# Mutating a nanobody against a NifU N-terminal domain protein

The target was the NIF system FeS cluster assembly NifU N-terminal domain-containing protein from Candidatus Sungbacteria.

Target sequence: MTLYRQEIIERYRFPRYKGVIKNPHAQAEKINSFCGDEIALFLRLNDEKSQVAEARFDGQGCALMTASADILCEAVQGKTSDDLRKFSAEDLLQIYGEAPSPGRLKCLLLPYEALKSATTLL

Starting nanobody, numbered sequentially rather than by an antibody scheme: QVQLQESGGGLVQAGGSLRLSCAASGSISSILYMDWDRQAPGKQRELVATILDRGTTVYADSVKGRFTISRDNAKNTVYLQMNSLKPEDTAVYYCNASILTSSGPAEDYWGQGTQVTVSS

This is the structural model for those sequences.
Amino acid sequence: MTLYRQEIIERYRFPRYKGVIKNPHAQAEKINSFCGDEIALFLRLNDEKSQVAEARFDGQGCALMTASADILCEAVQGKTSDDLRKFSAEDLLQIYGEAPSPGRLKCLLLPYEALKSATTLL
Amino acid sequence: QVQLQESGGGLVQAGGSLRLSCAASGSISSILYMDWDRQAPGKQRELVATILDRGTTVYADSVKGRFTISRDNAKNTVYLQMNSLKPEDTAVYYCNASILTSSGPAEDYWGQGTQVTVSS
Repeated sequence: MTLYRQEIIERYRFPRYKGVIKNPHAQAEKINSFCGDEIALFLRLNDEKSQVAEARFDGQGCALMTASADILCEAVQGKTSDDLRKFSAEDLLQIYGEAPSPGRLKCLLLPYEALKSATTLL
Repeated sequence: QVQLQESGGGLVQAGGSLRLSCAASGSISSILYMDWDRQAPGKQRELVATILDRGTTVYADSVKGRFTISRDNAKNTVYLQMNSLKPEDTAVYYCNASILTSSGPAEDYWGQGTQVTVSS
């Protein structure tokens, strides 16, 4: 899936996965010390604890970070813990379809860092 | 704990080359990405180049074609080969990495910085 500028704006304004999970199986927070962007990512597994049943994020940041978090929460639905451990920064970039500048890359990767951190708790 | 240690900075004439190194040491489970930033006097810190965990590279337009970031995973070391240096490249260069340790979530680590001075 290729991320388009209008989709970034739409997901920033109307995120589908923004919110918290009460009693999640894992959560993690990350802060970008340069711009002050912050994110919390929450994961809940299904009853068998085999797959992600719900993912949500909360935080404050630029449009790219917010859109990245929303897309990432959608992409991890149904994934196993092993799938999450194998998920790479390059997998996220494939969703966006192009490599951004290094500065914009950091905004895009902040939710990915939170995902990887949360995954260590599963 | 994790430490980043930079080396390779110095004084060089315009048109010359330098190779920076940044070695990560400590209890490292995986490195999510490593990058080089720079900050010139009176300017904001600029992201110069990034290398991702499977080897994909991203460059600032100002250095594309002249600088090459590379990584030696066996040594947990990132390199910045800087060719065709210009006086505008004069800055303190910082190594940055997002690193998962065995005991916790990913954290950002920074080196101390290494000075690069390009004389005309």

All structures and outcomes described here were predicted by a model, and none was measured.

1. A quick pass on L52P with S98E predicted that the pair would hurt binding badly. In the starting sequence, Leu52 in CDR2 packed against the target's Ala89, Glu90 and Leu93, and Ser98 in CDR3 hydrogen-bonded to the target's Glu113. The variant could not be placed reliably on the target. Proline may have distorted CDR2, or the new glutamate may have been repelled by Glu113, but the two effects could not be separated.

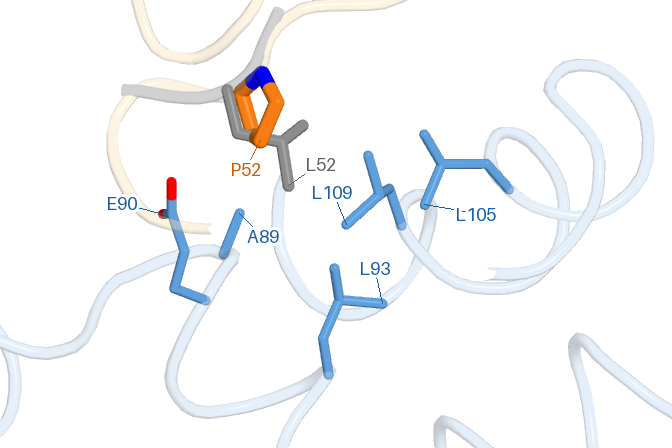
L52P, with the variant laid onto the parent's pose near target Ala89, Glu90 and Leu93, showing the old side chain in gray, the new one in orange and target residues in blue. Here and below, any dashes link polar atoms that lie close in one sampled model; the discussion ignores those that don't recur across predictions.

2. R54A was predicted to be unfavorable for binding. Arg54 in CDR2 had hydrogen-bonded to the target's Ser88 and Lys86 backbone and formed a salt bridge with its Asp91. Alanine kept only packing and a backbone hydrogen bond with Glu90. The long, positive side chain probably suited this acidic patch, so the parent sequence kept it.

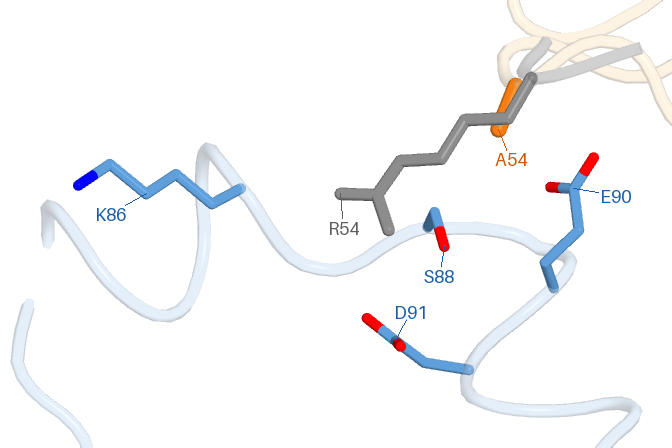
R54A beside target Lys86, Ser88, Glu90 and Asp91.

3. With P105K, affinity for the target was expected to increase. Both proline and lysine at this CDR3 position only grazed the target's Ser117, but the surrounding loop changed its contacts. The binder's Gly104 gained a backbone hydrogen bond to target Thr120, while its Leu100 lost packing on target Lys116 and its Ala106 lost a backbone hydrogen bond to target Lys30. Removing the proline ring may have let the loop settle differently. This variant became the parent sequence.

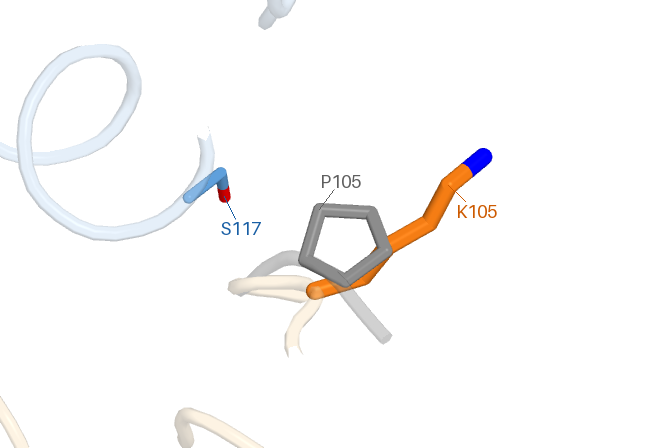
P105K beside target Ser117.

4. Variant S102P, modelled against the target, showed a gain in affinity. Neither residue at this CDR3 position made lasting contact with the target. The backbone hydrogen bond from the binder's Gly104 moved from target Thr120 to Ser117, Ala106 lost its own bond to Ser117, and Asn96 made a hydrogen bond to target Lys106. Proline restricts the backbone and may have steadied a useful loop shape. S102P was carried forward with P105K.

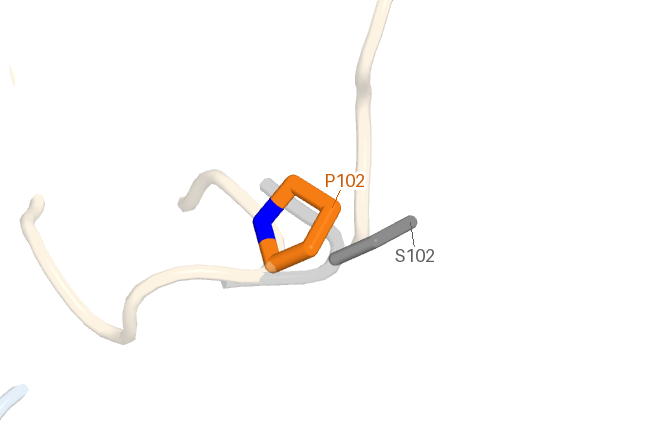
S102P, with no target residue near enough to be drawn.

5. On a quick computational pass, K105H seemed to hurt binding severely. Histidine, like lysine, only brushed the target's Ser117. The binder's Ala106 gained backbone hydrogen bonds to target Lys30 and Ser117 but stopped packing on Lys30, and its Leu100 stopped packing on Ser117. These small exchanges did not account for so large a drop. Lys105 was retained.

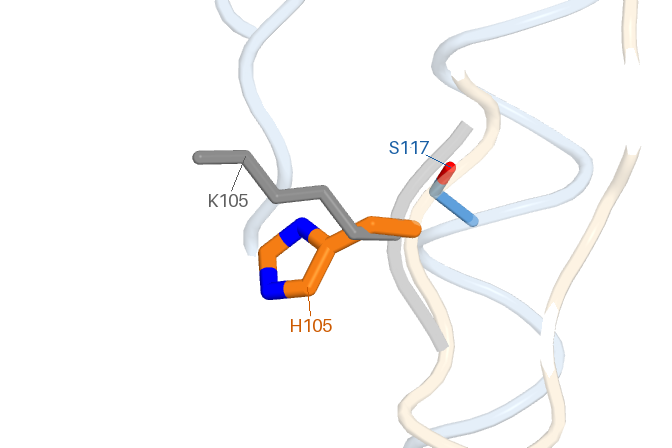
K105H beside target Ser117.

6. Y33F with V58Y was predicted to be unfavorable for binding. In CDR1, phenylalanine kept the packing of Tyr33 on the target's Leu109 and Glu113 and added Lys106, but lacked the hydroxyl that had bonded to Glu113. In CDR2, Val58 had rested on the target's Pro102 and Leu105, whereas tyrosine lay against Leu93, Pro100 and Leu105. The binder's Leu52 lost its packing on Leu93, perhaps displaced by the larger ring, and CDR3 contacts shifted around target Ser117 and Thr120. Either mutation could have been responsible, and neither was kept.

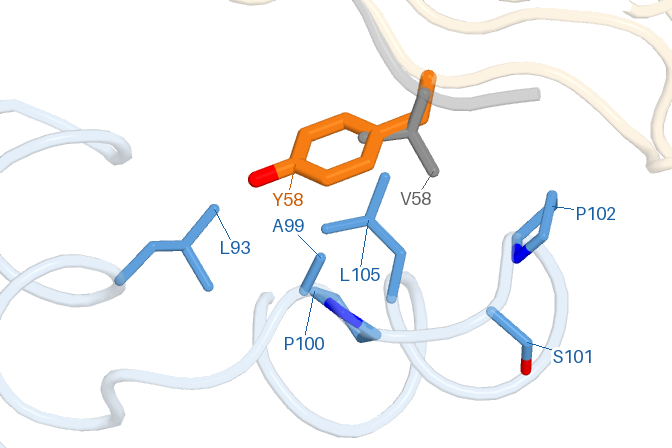
V58Y among target Leu93, Pro100, Pro102 and Leu105.

7. In the event of V58Q, affinity was expected to decrease. Valine's packing on the target's Pro102 and Leu105 gave way to glancing contacts with those residues and with Ala99, Pro100 and Ser101. The binder's Asp53 also lost its hydrogen bond to target Tyr112, though it was no longer close to the like-charged Glu90. A compact, nonpolar side chain appeared to suit this proline and leucine surface better than a flexible amide, and Val58 stayed.

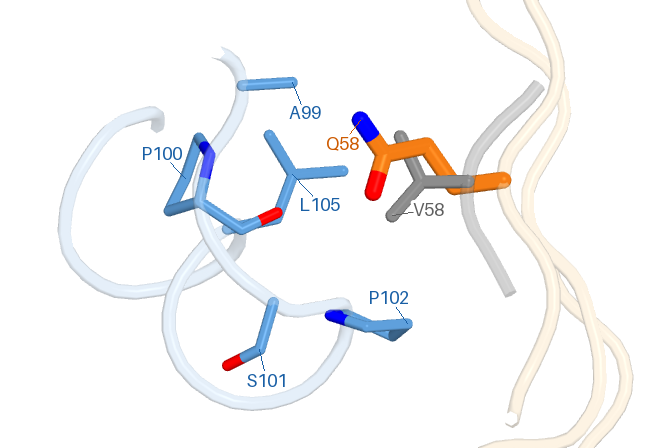
V58Q beside target Ala99, Pro100, Ser101, Pro102 and Leu105.

8. Variant L32I with Y59R showed essentially no change in computed affinity. Isoleucine in CDR1 preserved the packing of Leu32 on the target's Glu113 and Lys116 and added Tyr112. In CDR2, arginine at position 59 made only marginal contact with target Pro102, as tyrosine had. A conservative swap and a peripheral one were apparently tolerated together, and the parent sequence was left unchanged.

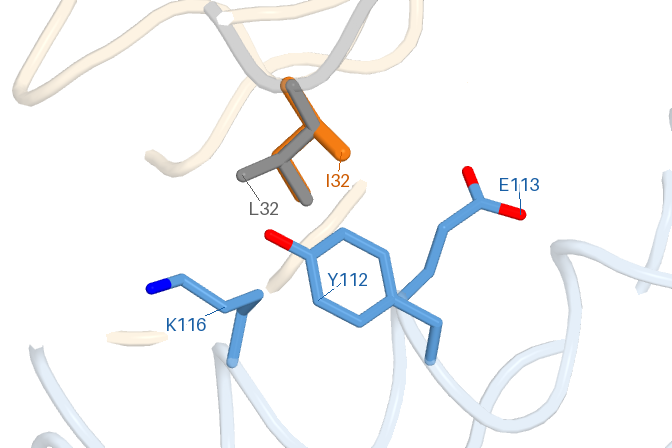
L32I beside target Tyr112, Glu113 and Lys116.

9. A quick pass on Y33E with D53E predicted that they would help binding. Glu33 in CDR1 gave up tyrosine's packing on the target's Leu109 and Glu113, along with the hydrogen bond to Glu113. It instead formed a salt bridge with target Lys106, despite lying near the negative Glu113. In CDR2, Asp53 had packed on target Ser88 and bonded to Tyr112 while sitting close to the acidic Glu90; Glu53 merely skimmed Tyr112. Elsewhere, the binder's Val58 gained packing on target Ser101 and Trp110 gained a hydrogen bond to target Ser33, while Leu52 loosened from Ala89 and Leu93 and Arg54 lost its backbone bond to Glu90. The new salt bridge and the relief of repulsion near Glu90 were both plausible causes, but neither was tested alone. Both mutations joined the parent sequence.

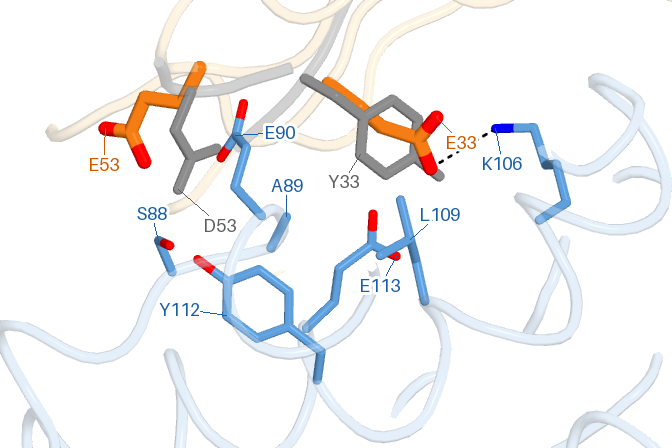
Y33E and D53E, with target Ser88, Glu90, Lys106, Leu109, Tyr112 and Glu113.

10. L52V was predicted to be strongly unfavorable for binding. By this stage Leu52 made only light contact with the target's Ala89, Glu90, Leu93, Leu105 and Leu109, yet with valine the model found no dependable pose. The shorter, beta-branched side chain may have filled this mostly hydrophobic hollow poorly or altered the shape of CDR2. Leucine was kept.

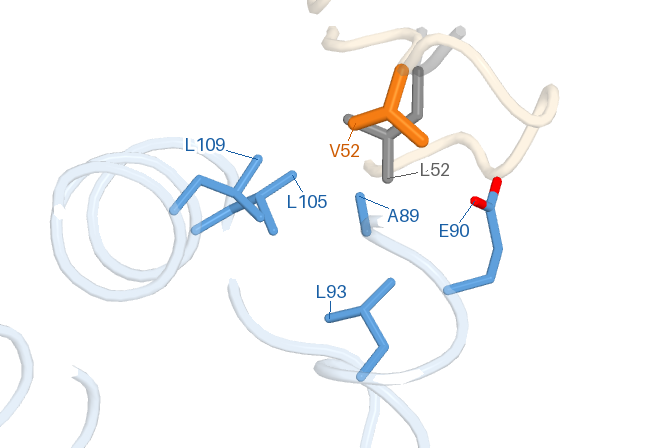
L52V laid onto the parent's pose, near target Ala89, Glu90, Leu93, Leu105 and Leu109.

11. With D108Q, affinity was expected to fall sharply. Asp108 in CDR3 had formed a salt bridge with the target's Lys30, packed on its Ser33 and hydrogen-bonded to both the side chain and backbone of that serine. Glutamine made only a hydrogen bond to Lys30. The binder's Trp110 also lost its bond to Ser33 and Leu100 lost its packing on target Ser117, although Arg54 recovered its backbone bond to target Glu90. The short carboxylate seemed to organize a network worth more than any repulsion from nearby target Glu113, and it was retained.

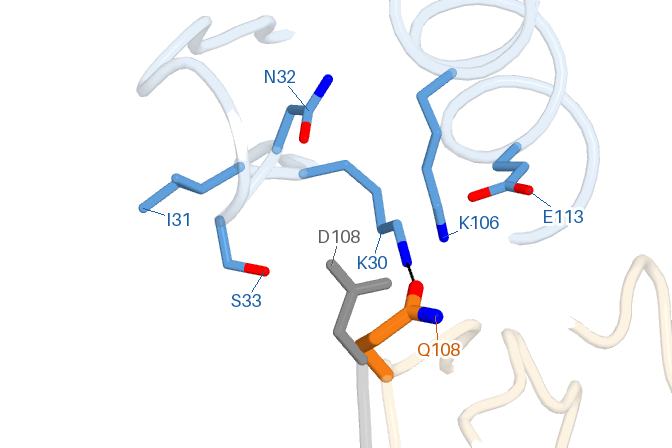
D108Q beside target Lys30, Ser33 and Glu113.

12. Variant L52F, modelled against the target, showed a large loss in affinity. Phenylalanine packed on the target's Ala89, Leu93, Leu105 and Leu109, which leucine had only lightly touched, and the binder's Ser98 gained a hydrogen bond to target Lys30. However, framework Leu47 lost its packing on target Phe34 and Lys106, and Val58 lost target Ser101. The ring may have filled the hollow at the cost of shifting the rest of the binder. With valine also disfavored, the site appeared to select for leucine's size and shape, and the parent sequence stood.

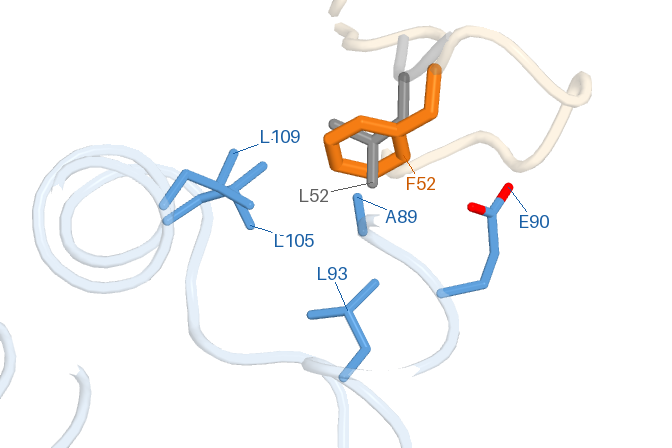
L52F among target Ala89, Leu93, Leu105 and Leu109.

13. On a quick computational pass, A106R with E107Y seemed to hurt binding greatly. In the parent's CDR3, Ala106 packed on the target's Lys30 and Glu107 lay at the edge of contact with it. No reliable complex emerged for the variant. Adding bulk and positive charge while removing an acid next to that lysine could have caused crowding or repulsion. The pair was dropped.

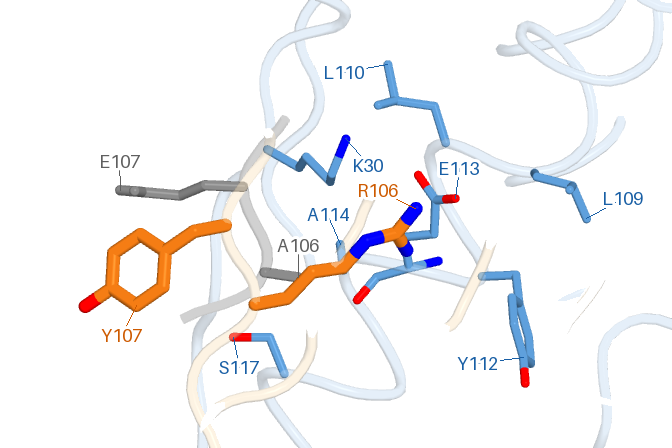
A106R and E107Y laid onto the parent's pose, near target Lys30, Glu113 and Ser117.

14. L32D with V58E was predicted to be highly unfavorable for binding. Leu32 had packed on the target's Glu113 and Lys116, and Val58 on its Ser101, Pro102 and Leu105. With acids at both positions, the binding pose became uncertain. Each mutation put a charge that prefers water in place of a nonpolar contact. This fitted the earlier V58Q result, although the share of each was unknown, and neither was kept.

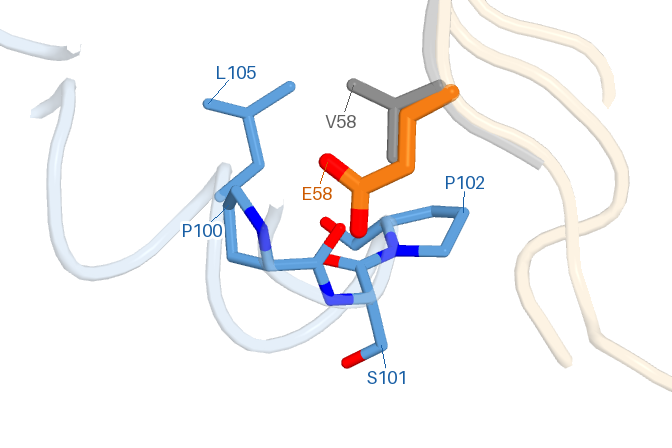
V58E laid onto the parent's pose, beside target Pro100, Ser101, Pro102 and Leu105.

15. In the event of T56V with S98R, affinity was expected to drop steeply. Thr56 in CDR2 had packed on the target's Glu90 and bonded to it through both backbone and side chain, while Ser98 had bonded to target Glu113. The model could not settle on a pose for the variant. Valine lacks threonine's hydroxyl, and arginine, though opposite in charge to Glu113, may have been too large for the space. Both parent residues were retained.

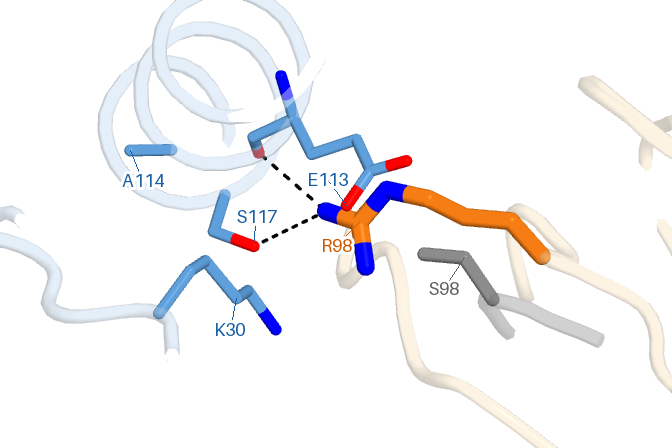
S98R near target Lys30, Glu113, Ala114 and Ser117.

16. Variant L32E with L100F showed a large loss in computed affinity. Leu32 had lain against the target's Glu113 and Lys116, and Leu100 in CDR3 against Ser117 and Thr120 on the same helix. The variant gave no trustworthy pose. Glutamate may have been repelled by Glu113, or phenylalanine may have been too bulky against the helix. The pair was not carried forward.

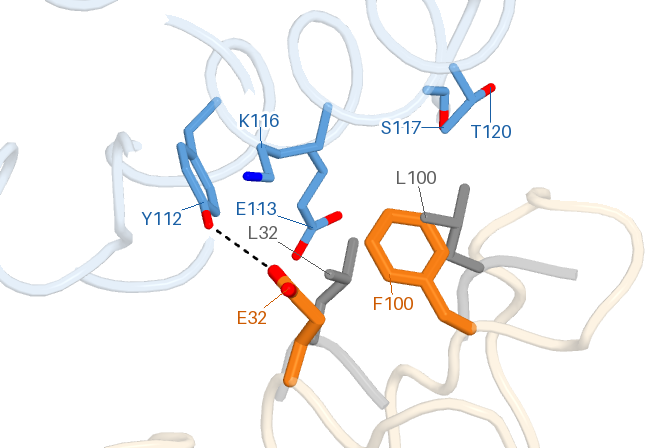
L32E and L100F near target Tyr112, Glu113, Lys116, Ser117 and Thr120.

The best design was the variant from trial 9, carrying Y33E, D53E, S102P and P105K. It had a confidently modelled interface and was predicted to bind far better than the starting nanobody.

Final sequence: QVQLQESGGGLVQAGGSLRLSCAASGSISSILEMDWDRQAPGKQRELVATILERGTTVYADSVKGRFTISRDNAKNTVYLQMNSLKPEDTAVYYCNASILTPSGKAEDYWGQGTQVTVSS

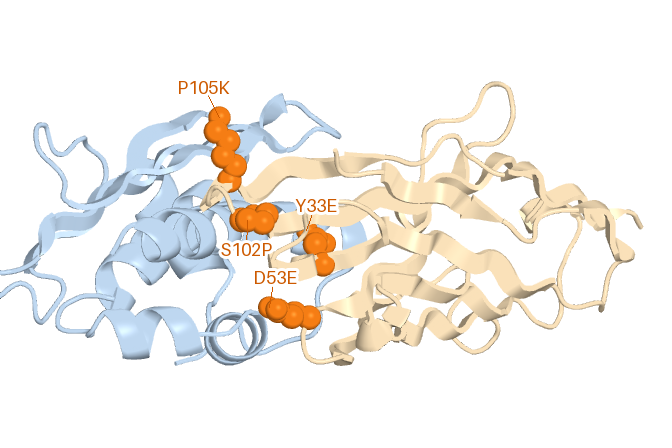
The whole final complex, with the target in pale blue, the binder in pale orange and the side chains that differ from the start as orange spheres.

For this target, the predictions favored a binder that matched several charged sites. Single mutations supported Asp108 against the target's Lys30 and Ser33, and Arg54 near its Lys86 and Ser88. In the final model, the binder's Glu33 and Asp35 both paired with target Lys106, although Glu33 was only tested together with Glu53. The small hydroxyl side chains of Thr56 and Ser98 bonded to target Glu90 and Glu113, and variants that replaced them, always alongside another mutation, fared poorly.

The predictions also favored aliphatic side chains of modest size: Leu52 over the hollow around target Leu93, Val58 on target Pro102 and Leu105, leucine or isoleucine at binder position 32 against target Glu113 and Lys116, and Leu100 against target Ser117 and Thr120. Framework Asp37, Leu47 and Trp110 covered target Phe34. In CDR3, Pro102 and Lys105 were preferred despite making little or no contact, possibly through their effect on the loop.

The changes to avoid, by these predictions, were replacing Asp108 or Arg54 with the neutral residues tried, making Leu52 smaller or larger, putting a polar residue at binder position 58, and putting histidine at binder position 105. Paired mutations gave weaker evidence against acids at binder position 32 and bulky residues at 98, 100, 106 and 107.